# Reshaping a minibinder for a DUF3969 protein

The target was a DUF3969 domain-containing protein from Bacillota.

Target sequence: MKLILEANEKVINERILAILELGLLTALSNNVISIEECEGYLFNPYIMKLLNKNKINTEIINIIHEGCELEDIQSLLPDKLTENIERLNKKCLKILEILEKPEFPIDKLIEKSK

Starting binder: MLEYEFVSENNRLVIYFDDDDGVVIYVYQFGGEPIPFKRLGENIIRQLREEGADIDEVFEKLAKRAIIKFDKWREIFDRYLRRQ

Every structure and binding outcome here was computed rather than measured.

## 1. N43W+R65Y

Binder Asn43, in helix 1, hydrogen-bonded to target Asn84. Binder Arg65, in helix 2, formed a salt bridge with target Glu71 and touched Ser75. With N43W+R65Y in place, the target was predicted to be engaged worse than by the starting design. No reliable pose emerged; added bulk or the loss of a charge pair may have been responsible.

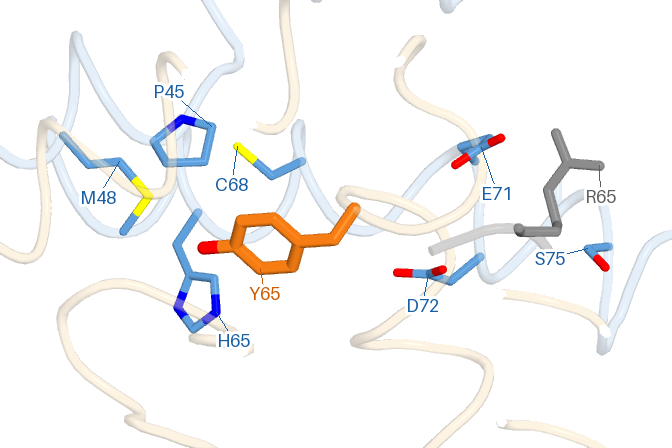
R65Y overlaid on the earlier pose, with the old side chain gray, the new one orange and target residues, including Glu71 and Ser75, blue. The close-ups each come from a single predicted structure, whose polar contacts are dashed; some don't hold up in repeat predictions, and the text doesn't count them.

## 2. N43I+I44F

Binder Asn43 bonded to target Asn84, while its neighbor Ile44 rested on target Asp72 and Ile73. N43I+I44F likely left complex formation about as favorable as for the current lead, still the starting design. Ile43 met target Arg87 and Phe44 added target Leu77, so extra packing perhaps offset the lost hydrogen bond.

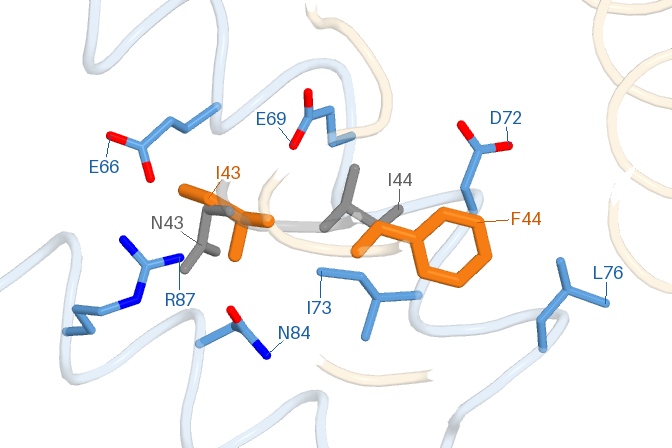
N43I+I44F beside target Asp72, Ile73, Asn84 and Arg87.

## 3. E51Q+R65Y

Binder Glu51, in helix 1, touched target Leu77 and paired with Lys80, while binder Arg65 paired with target Glu71. Per the model, E51Q+R65Y probably lowered affinity. The mutant could not be placed confidently. Both swaps removed a salt-bridging charge, and R65Y had now featured in both setbacks, though never alone.

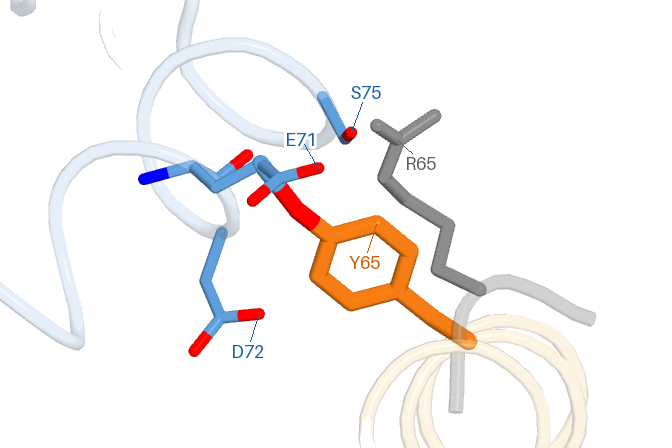
R65Y near target Glu71, Asp72 and Ser75.

## 4. I44H+L48F

In binder helix 1, Ile44 lay against target Asp72 and Ile73, and Leu48 against target Leu76 and Leu77. Modelled binding after I44H+L48F moved neither clearly up nor down. His44 kept target Ile73 and hydrogen-bonded to Asn84, while Phe48 retained both leucines, suggesting that this patch had room for rings.

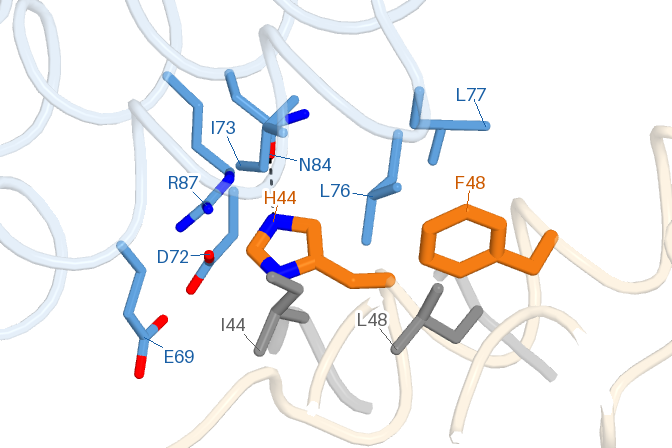
I44H+L48F among target Ile73, Leu76, Leu77 and Asn84.

## 5. G41D+K61E

Binder loop residue Gly41 made a backbone hydrogen bond to target Glu69, and Lys61, in helix 2, leaned on target Leu76. G41D+K61E left predicted binding roughly flat. Both contacts vanished, and Asp41 sat near the like-charged target Glu66. New contacts from binder Lys38 and Leu40 to target Glu69 may have compensated.

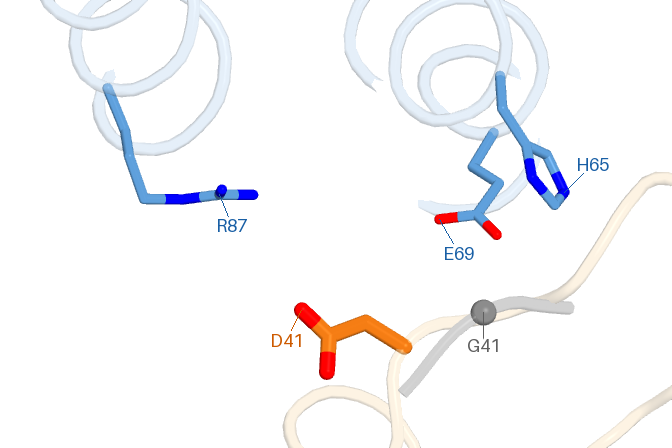
G41D with target His65, Glu69 and Arg87.

## 6. F77L+Y80F+Q84D

Late in binder helix 2, Phe77 covered target Pro45 and Tyr46, and Tyr80 also met Tyr46. The binder's terminal Gln84 had no steady partner. The computed outcome of F77L+Y80F+Q84D was a less stable complex. Without a dependable pose, poorer packing around target Tyr46 remained only a guess.

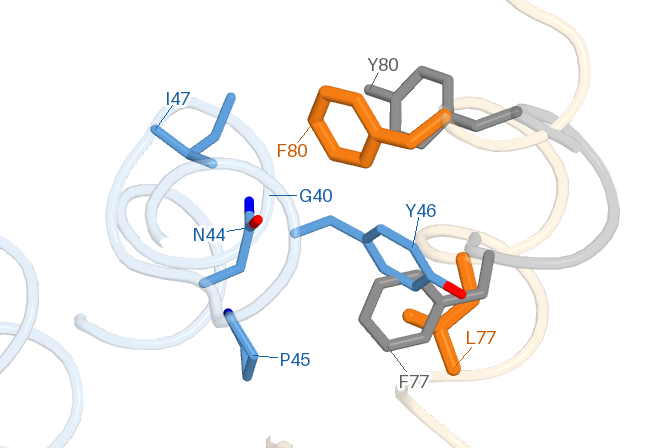
F77L+Y80F by target Pro45 and Tyr46.

## 7. V27K+L40D

Binder Val27, in strand 3, had no steady target contact, and loop residue Leu40 only grazed target Glu69 and Asp72. With V27K+L40D in place, the target was predicted to be engaged far better, and this mutant became the current lead.

Asp40 hydrogen-bonded to target His65, a natural partner for a carboxylate. Elsewhere, binder Arg65 gained a salt bridge to target Asp72, and binder Pro36 and Ile76 reached target Lys49 and Asn44, respectively. A loop anchor plausibly settled the wider interface, although Lys27, which made no steady contact, could have helped indirectly.

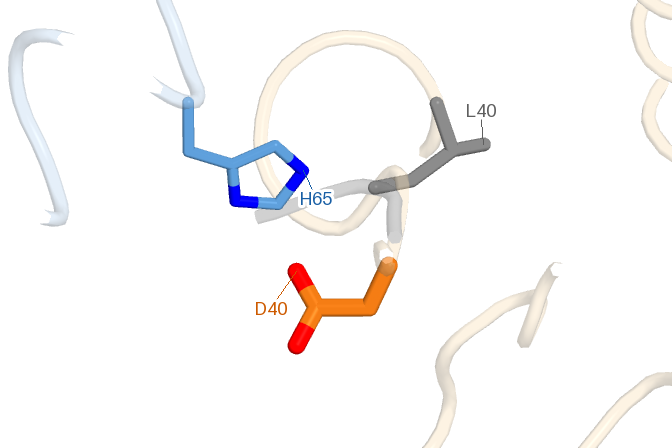
L40D at target His65, with the old binder laid onto the new pose.

## 8. I44V+F77L

Binder Ile44 touched target Asp72 and Ile73, and binder Phe77 spanned target Pro45 and Tyr46. I44V+F77L likely disfavored complex formation relative to the new lead. Val44 traded target Asp72 for Glu69, and binder Leu77 kept only Tyr46. The smaller side chains may together have loosened the fit.

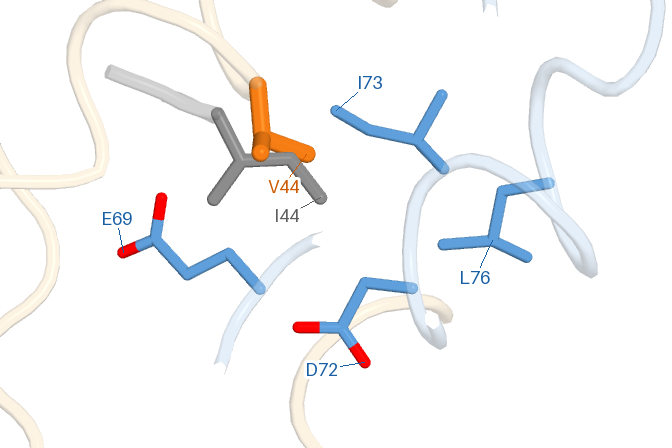
I44V facing target Glu69, Asp72 and Ile73.

## 9. K61D+F77L

Binder Lys61 rested on target Leu76, and binder Phe77 on target Pro45 and Tyr46. Per the model, K61D+F77L probably reduced affinity. Asp61 scarcely reached Leu76, and the new leucine again missed Pro45. Thinner packing at both sites was a plausible cause.

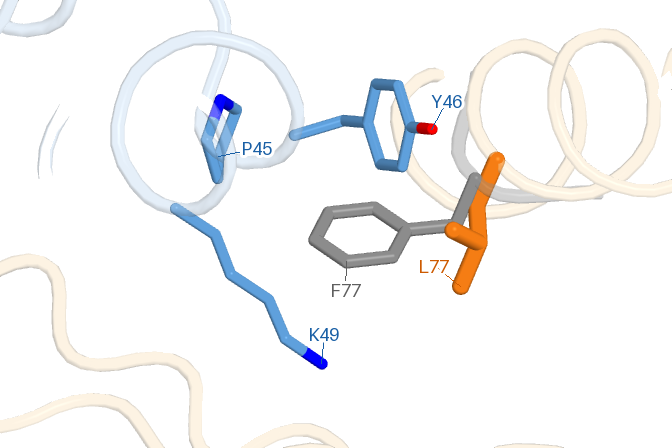
F77L near target Pro45, Tyr46 and Lys49.

## 10. N43R+F77Y

In the current lead, binder Asn43 hydrogen-bonded to target Glu66, and Phe77 still covered target Pro45 and Tyr46. Modelled binding after N43R+F77Y moved downward. Arg43 pressed against target Arg87, Tyr77 lost target Pro45, and binder Gln47 lost its bond to target Asn84. Repulsion between the arginines may have contributed.

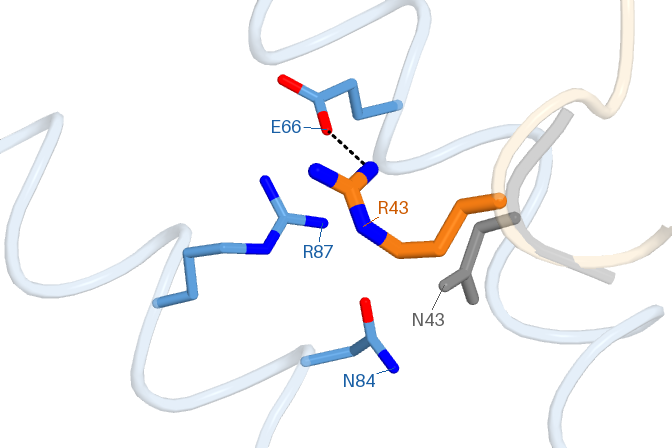
N43R near target Glu66, Asn84 and Arg87, with the old binder laid onto the new pose.

## 11. R39K+F77N

Binder loop residue Arg39 touched target His65 and Cys68 and paired with Asp72; binder Phe77 sat on target Pro45 and Tyr46. R39K+F77N left predicted binding about level with the current lead. Lys39 preserved the salt bridge, while Asn77 merely brushed Tyr46. New contacts from binder Phe37 and Lys38 perhaps compensated, but the ring at position 77 was apparently not indispensable.

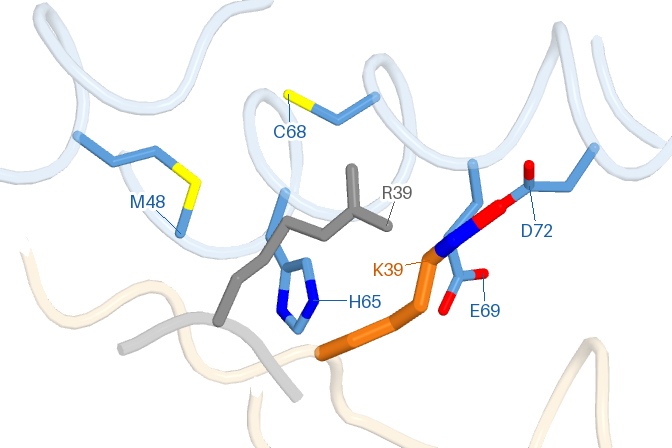
R39K among target His65, Cys68, Glu69 and Asp72.

## 12. P36S+F37A+K69F

In the binder loop, Pro36 touched target Lys49, and Phe37 touched target Pro45 and Met48. Binder Lys69, in helix 2, paired with target Asp72 and bonded to the Cys68 backbone. P36S+F37A+K69F was computed to destabilize the complex. Ser36 and Ala37 had no steady partners, while Phe69 lay on target Pro45 and Cys68. Its ring apparently could not repay the lost loop packing and polar bonds.

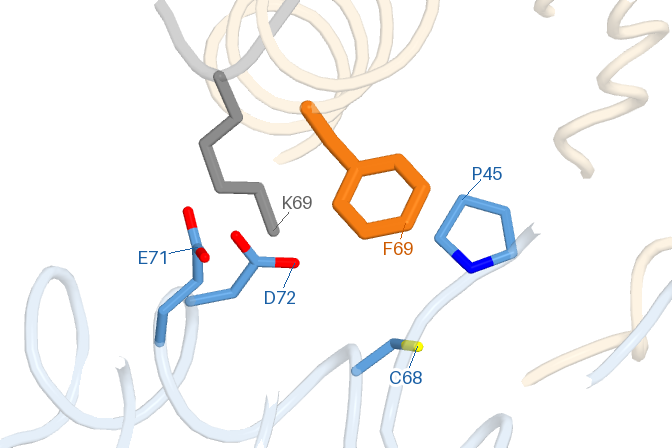
K69F beside target Pro45, Cys68 and Asp72.

## 13. L62K+K69I

Binder Leu62, in helix 2, lightly touched target Leu76, while Lys69 held target Asp72 and Cys68. With L62K+K69I in place, predicted engagement was far worse than for the current lead. No trustworthy pose was found. Isoleucine could not supply lysine's polar bonds, and a charge at position 62 may have disturbed the binder's own packing.

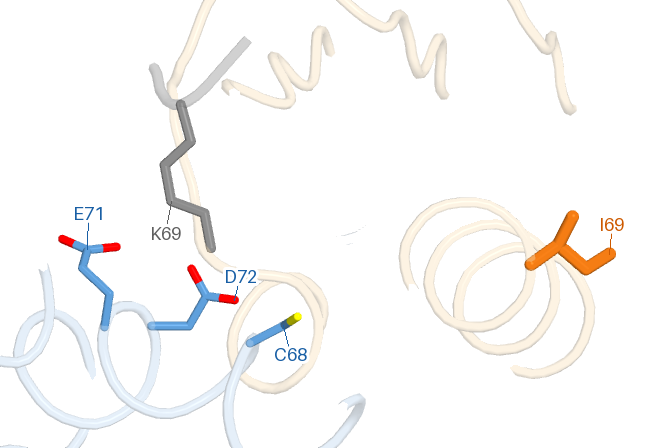
K69I overlaid on the earlier pose near target Cys68, Glu71 and Asp72.

## 14. R39M+K61A+Y80A

Binder Arg39 contacted target His65, Cys68 and Asp72, while binder Lys61 and Tyr80 met target Leu76 and Tyr46, respectively. R39M+K61A+Y80A likely favored complex formation, and all three swaps were carried forward.

Met39 settled against target Pro45 and Met48, a nonpolar patch suited to its flexible, uncharged chain. Both alanines kept their predecessors' partners, suggesting that length was unnecessary there. Binder Phe37 also reached target Asn52, and binder Lys72 paired with target Glu71. These gains seemingly outweighed the polar bonds lost, though no single swap could be credited.

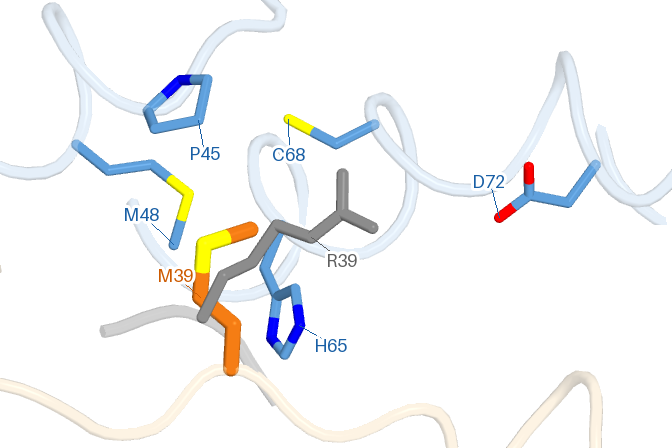
R39M with target Pro45, Met48, His65 and Asp72.

## 15. D20V+K69N

Binder loop residue Asp20 had no steady target contact; Lys69 lay against target Glu71 and formed a salt bridge with Asp72. Per the model, D20V+K69N probably boosted affinity, making this mutant the current lead.

Asn69 hydrogen-bonded to target Asp72, preserving a polar link that phenylalanine and isoleucine could not offer. Binder Lys72 gained packing against target Glu39, and binder Gln84 regained a bond to target Tyr46. Val20 found no partner, but removing a negative charge might have helped against this acidic site.

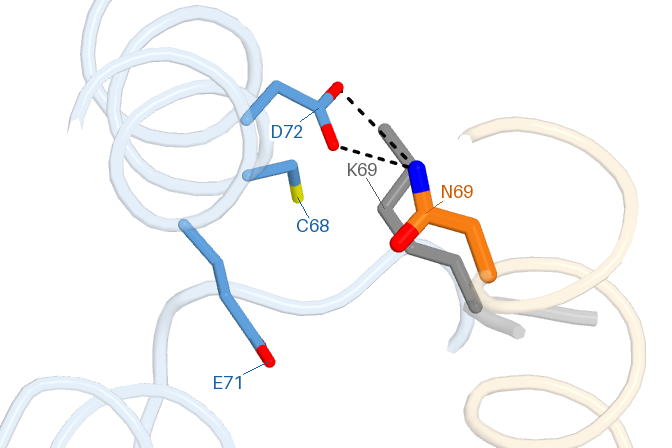
K69N facing target Cys68, Glu71 and Asp72.

## 16. P36Q+W73N

Binder Pro36 now only skimmed target Lys49 and Asn52, whereas Trp73, in helix 2, spread across target Glu39, Asn44, Pro45 and Cys68. Modelled binding after P36Q+W73N moved sharply downward. Asn73 retained only Pro45, Gln36 stayed marginal, and binder Glu33 lost its salt bridge to target Lys49. Losing the broad indole ring seemed the likelier cause.

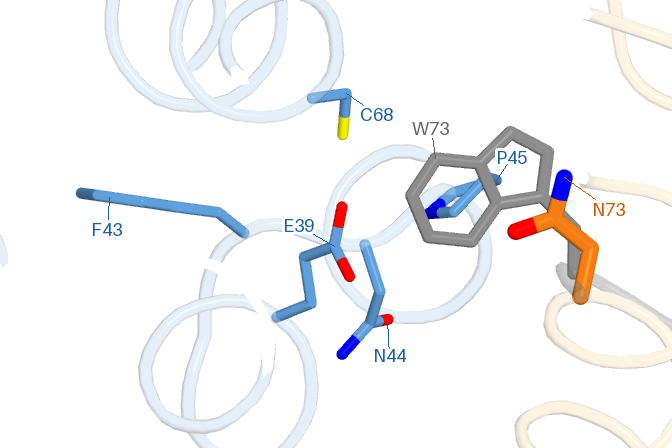
W73N amid target Glu39, Asn44, Pro45 and Cys68.

## 17. G31L+N43H+D71P

Binder Gly31, in a loop, and Asp71, in helix 2, lacked steady target contacts. Binder Asn43 made only glancing ones, including with target Glu66 and Arg87. G31L+N43H+D71P sent predicted binding down. His43 rested on those two residues, and binder Glu33 again lost target Lys49. The contacts explained little; proline may have strained the helix.

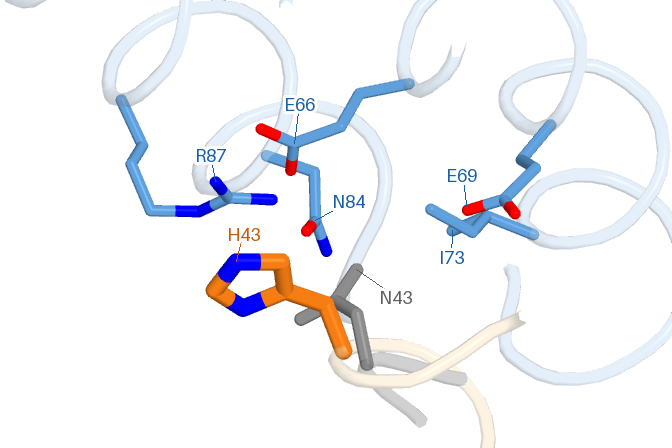
N43H near target Glu66, Asn84 and Arg87.

## 18. I44W+W73R+F77M

Binder Ile44 touched target Asp72 and Ile73, while binder Trp73 and Phe77 covered the surface around target Pro45. The computed outcome of I44W+W73R+F77M was a greatly destabilized complex. No credible pose remained. The result fitted an important role for Trp73, although crowding at position 44 was also possible.

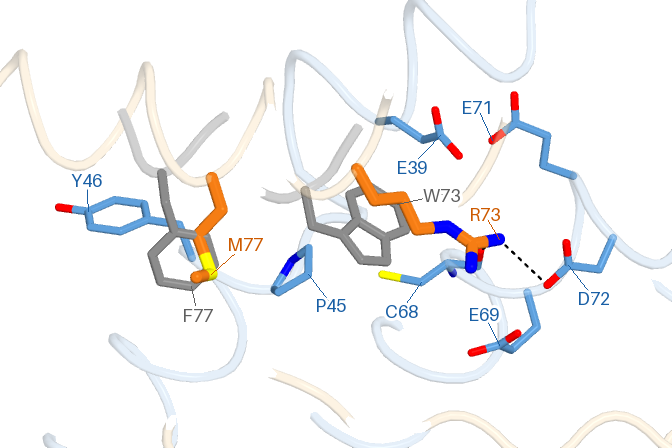
W73R+F77M by target Glu39, Pro45, Tyr46 and Cys68.

## The final design and what the target wants

Mutant 15 was the best overall, carrying D20V+V27K+R39M+L40D+K61A+K69N+Y80A. It was predicted to bind far better than the start, with a confidently modelled interface.

Final binder: MLEYEFVSENNRLVIYFDDVDGVVIYKYQFGGEPIPFKMDGENIIRQLREEGADIDEVFEALAKRAIINFDKWREIFDRALRRQ

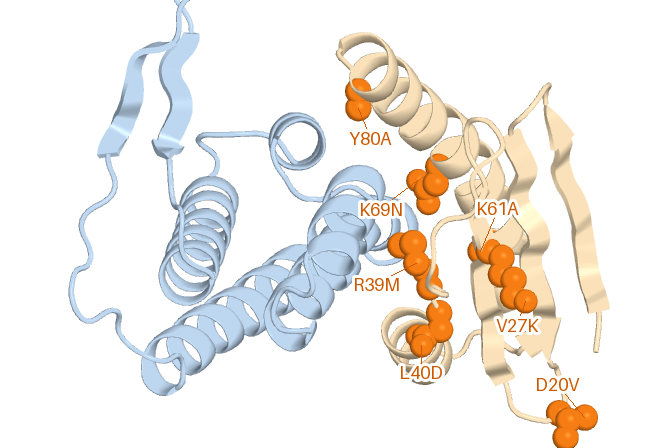
The final complex, with the target pale blue, the binder pale orange and side chains changed from the start as orange spheres.

The predictions favored nonpolar cover on two target patches. Around target Pro45, Tyr46, Met48 and Cys68, the binder supplied Phe37, Met39, Phe77 and, apparently most important, Trp73. Along target Ile73, Leu76 and Leu77, it supplied Ile44 and Leu48, at positions that also tolerated some rings. Alanine sufficed at binder positions 61 and 80.

They also favored positive or hydrogen-bonding partners for the target's acidic Glu39, Glu71 and Asp72, provided by binder Arg65, Asn69 and Lys72. Binder Glu33 and Glu51 answered target Lys49 and Lys80, and binder Gln47 bonded to target Asn84. Binder Asp40 and Lys27 arrived with the largest predicted gain, though neither was a steady contact in the final complex.

The predictions argued against replacing binder Trp73 or Arg65, putting hydrophobic residues at position 69, placing arginine at 43 beside target Arg87, or introducing proline into helix 2. Leucine at binder position 77 was also suspect. Because every mutant combined swaps, each of these warnings remained an inference.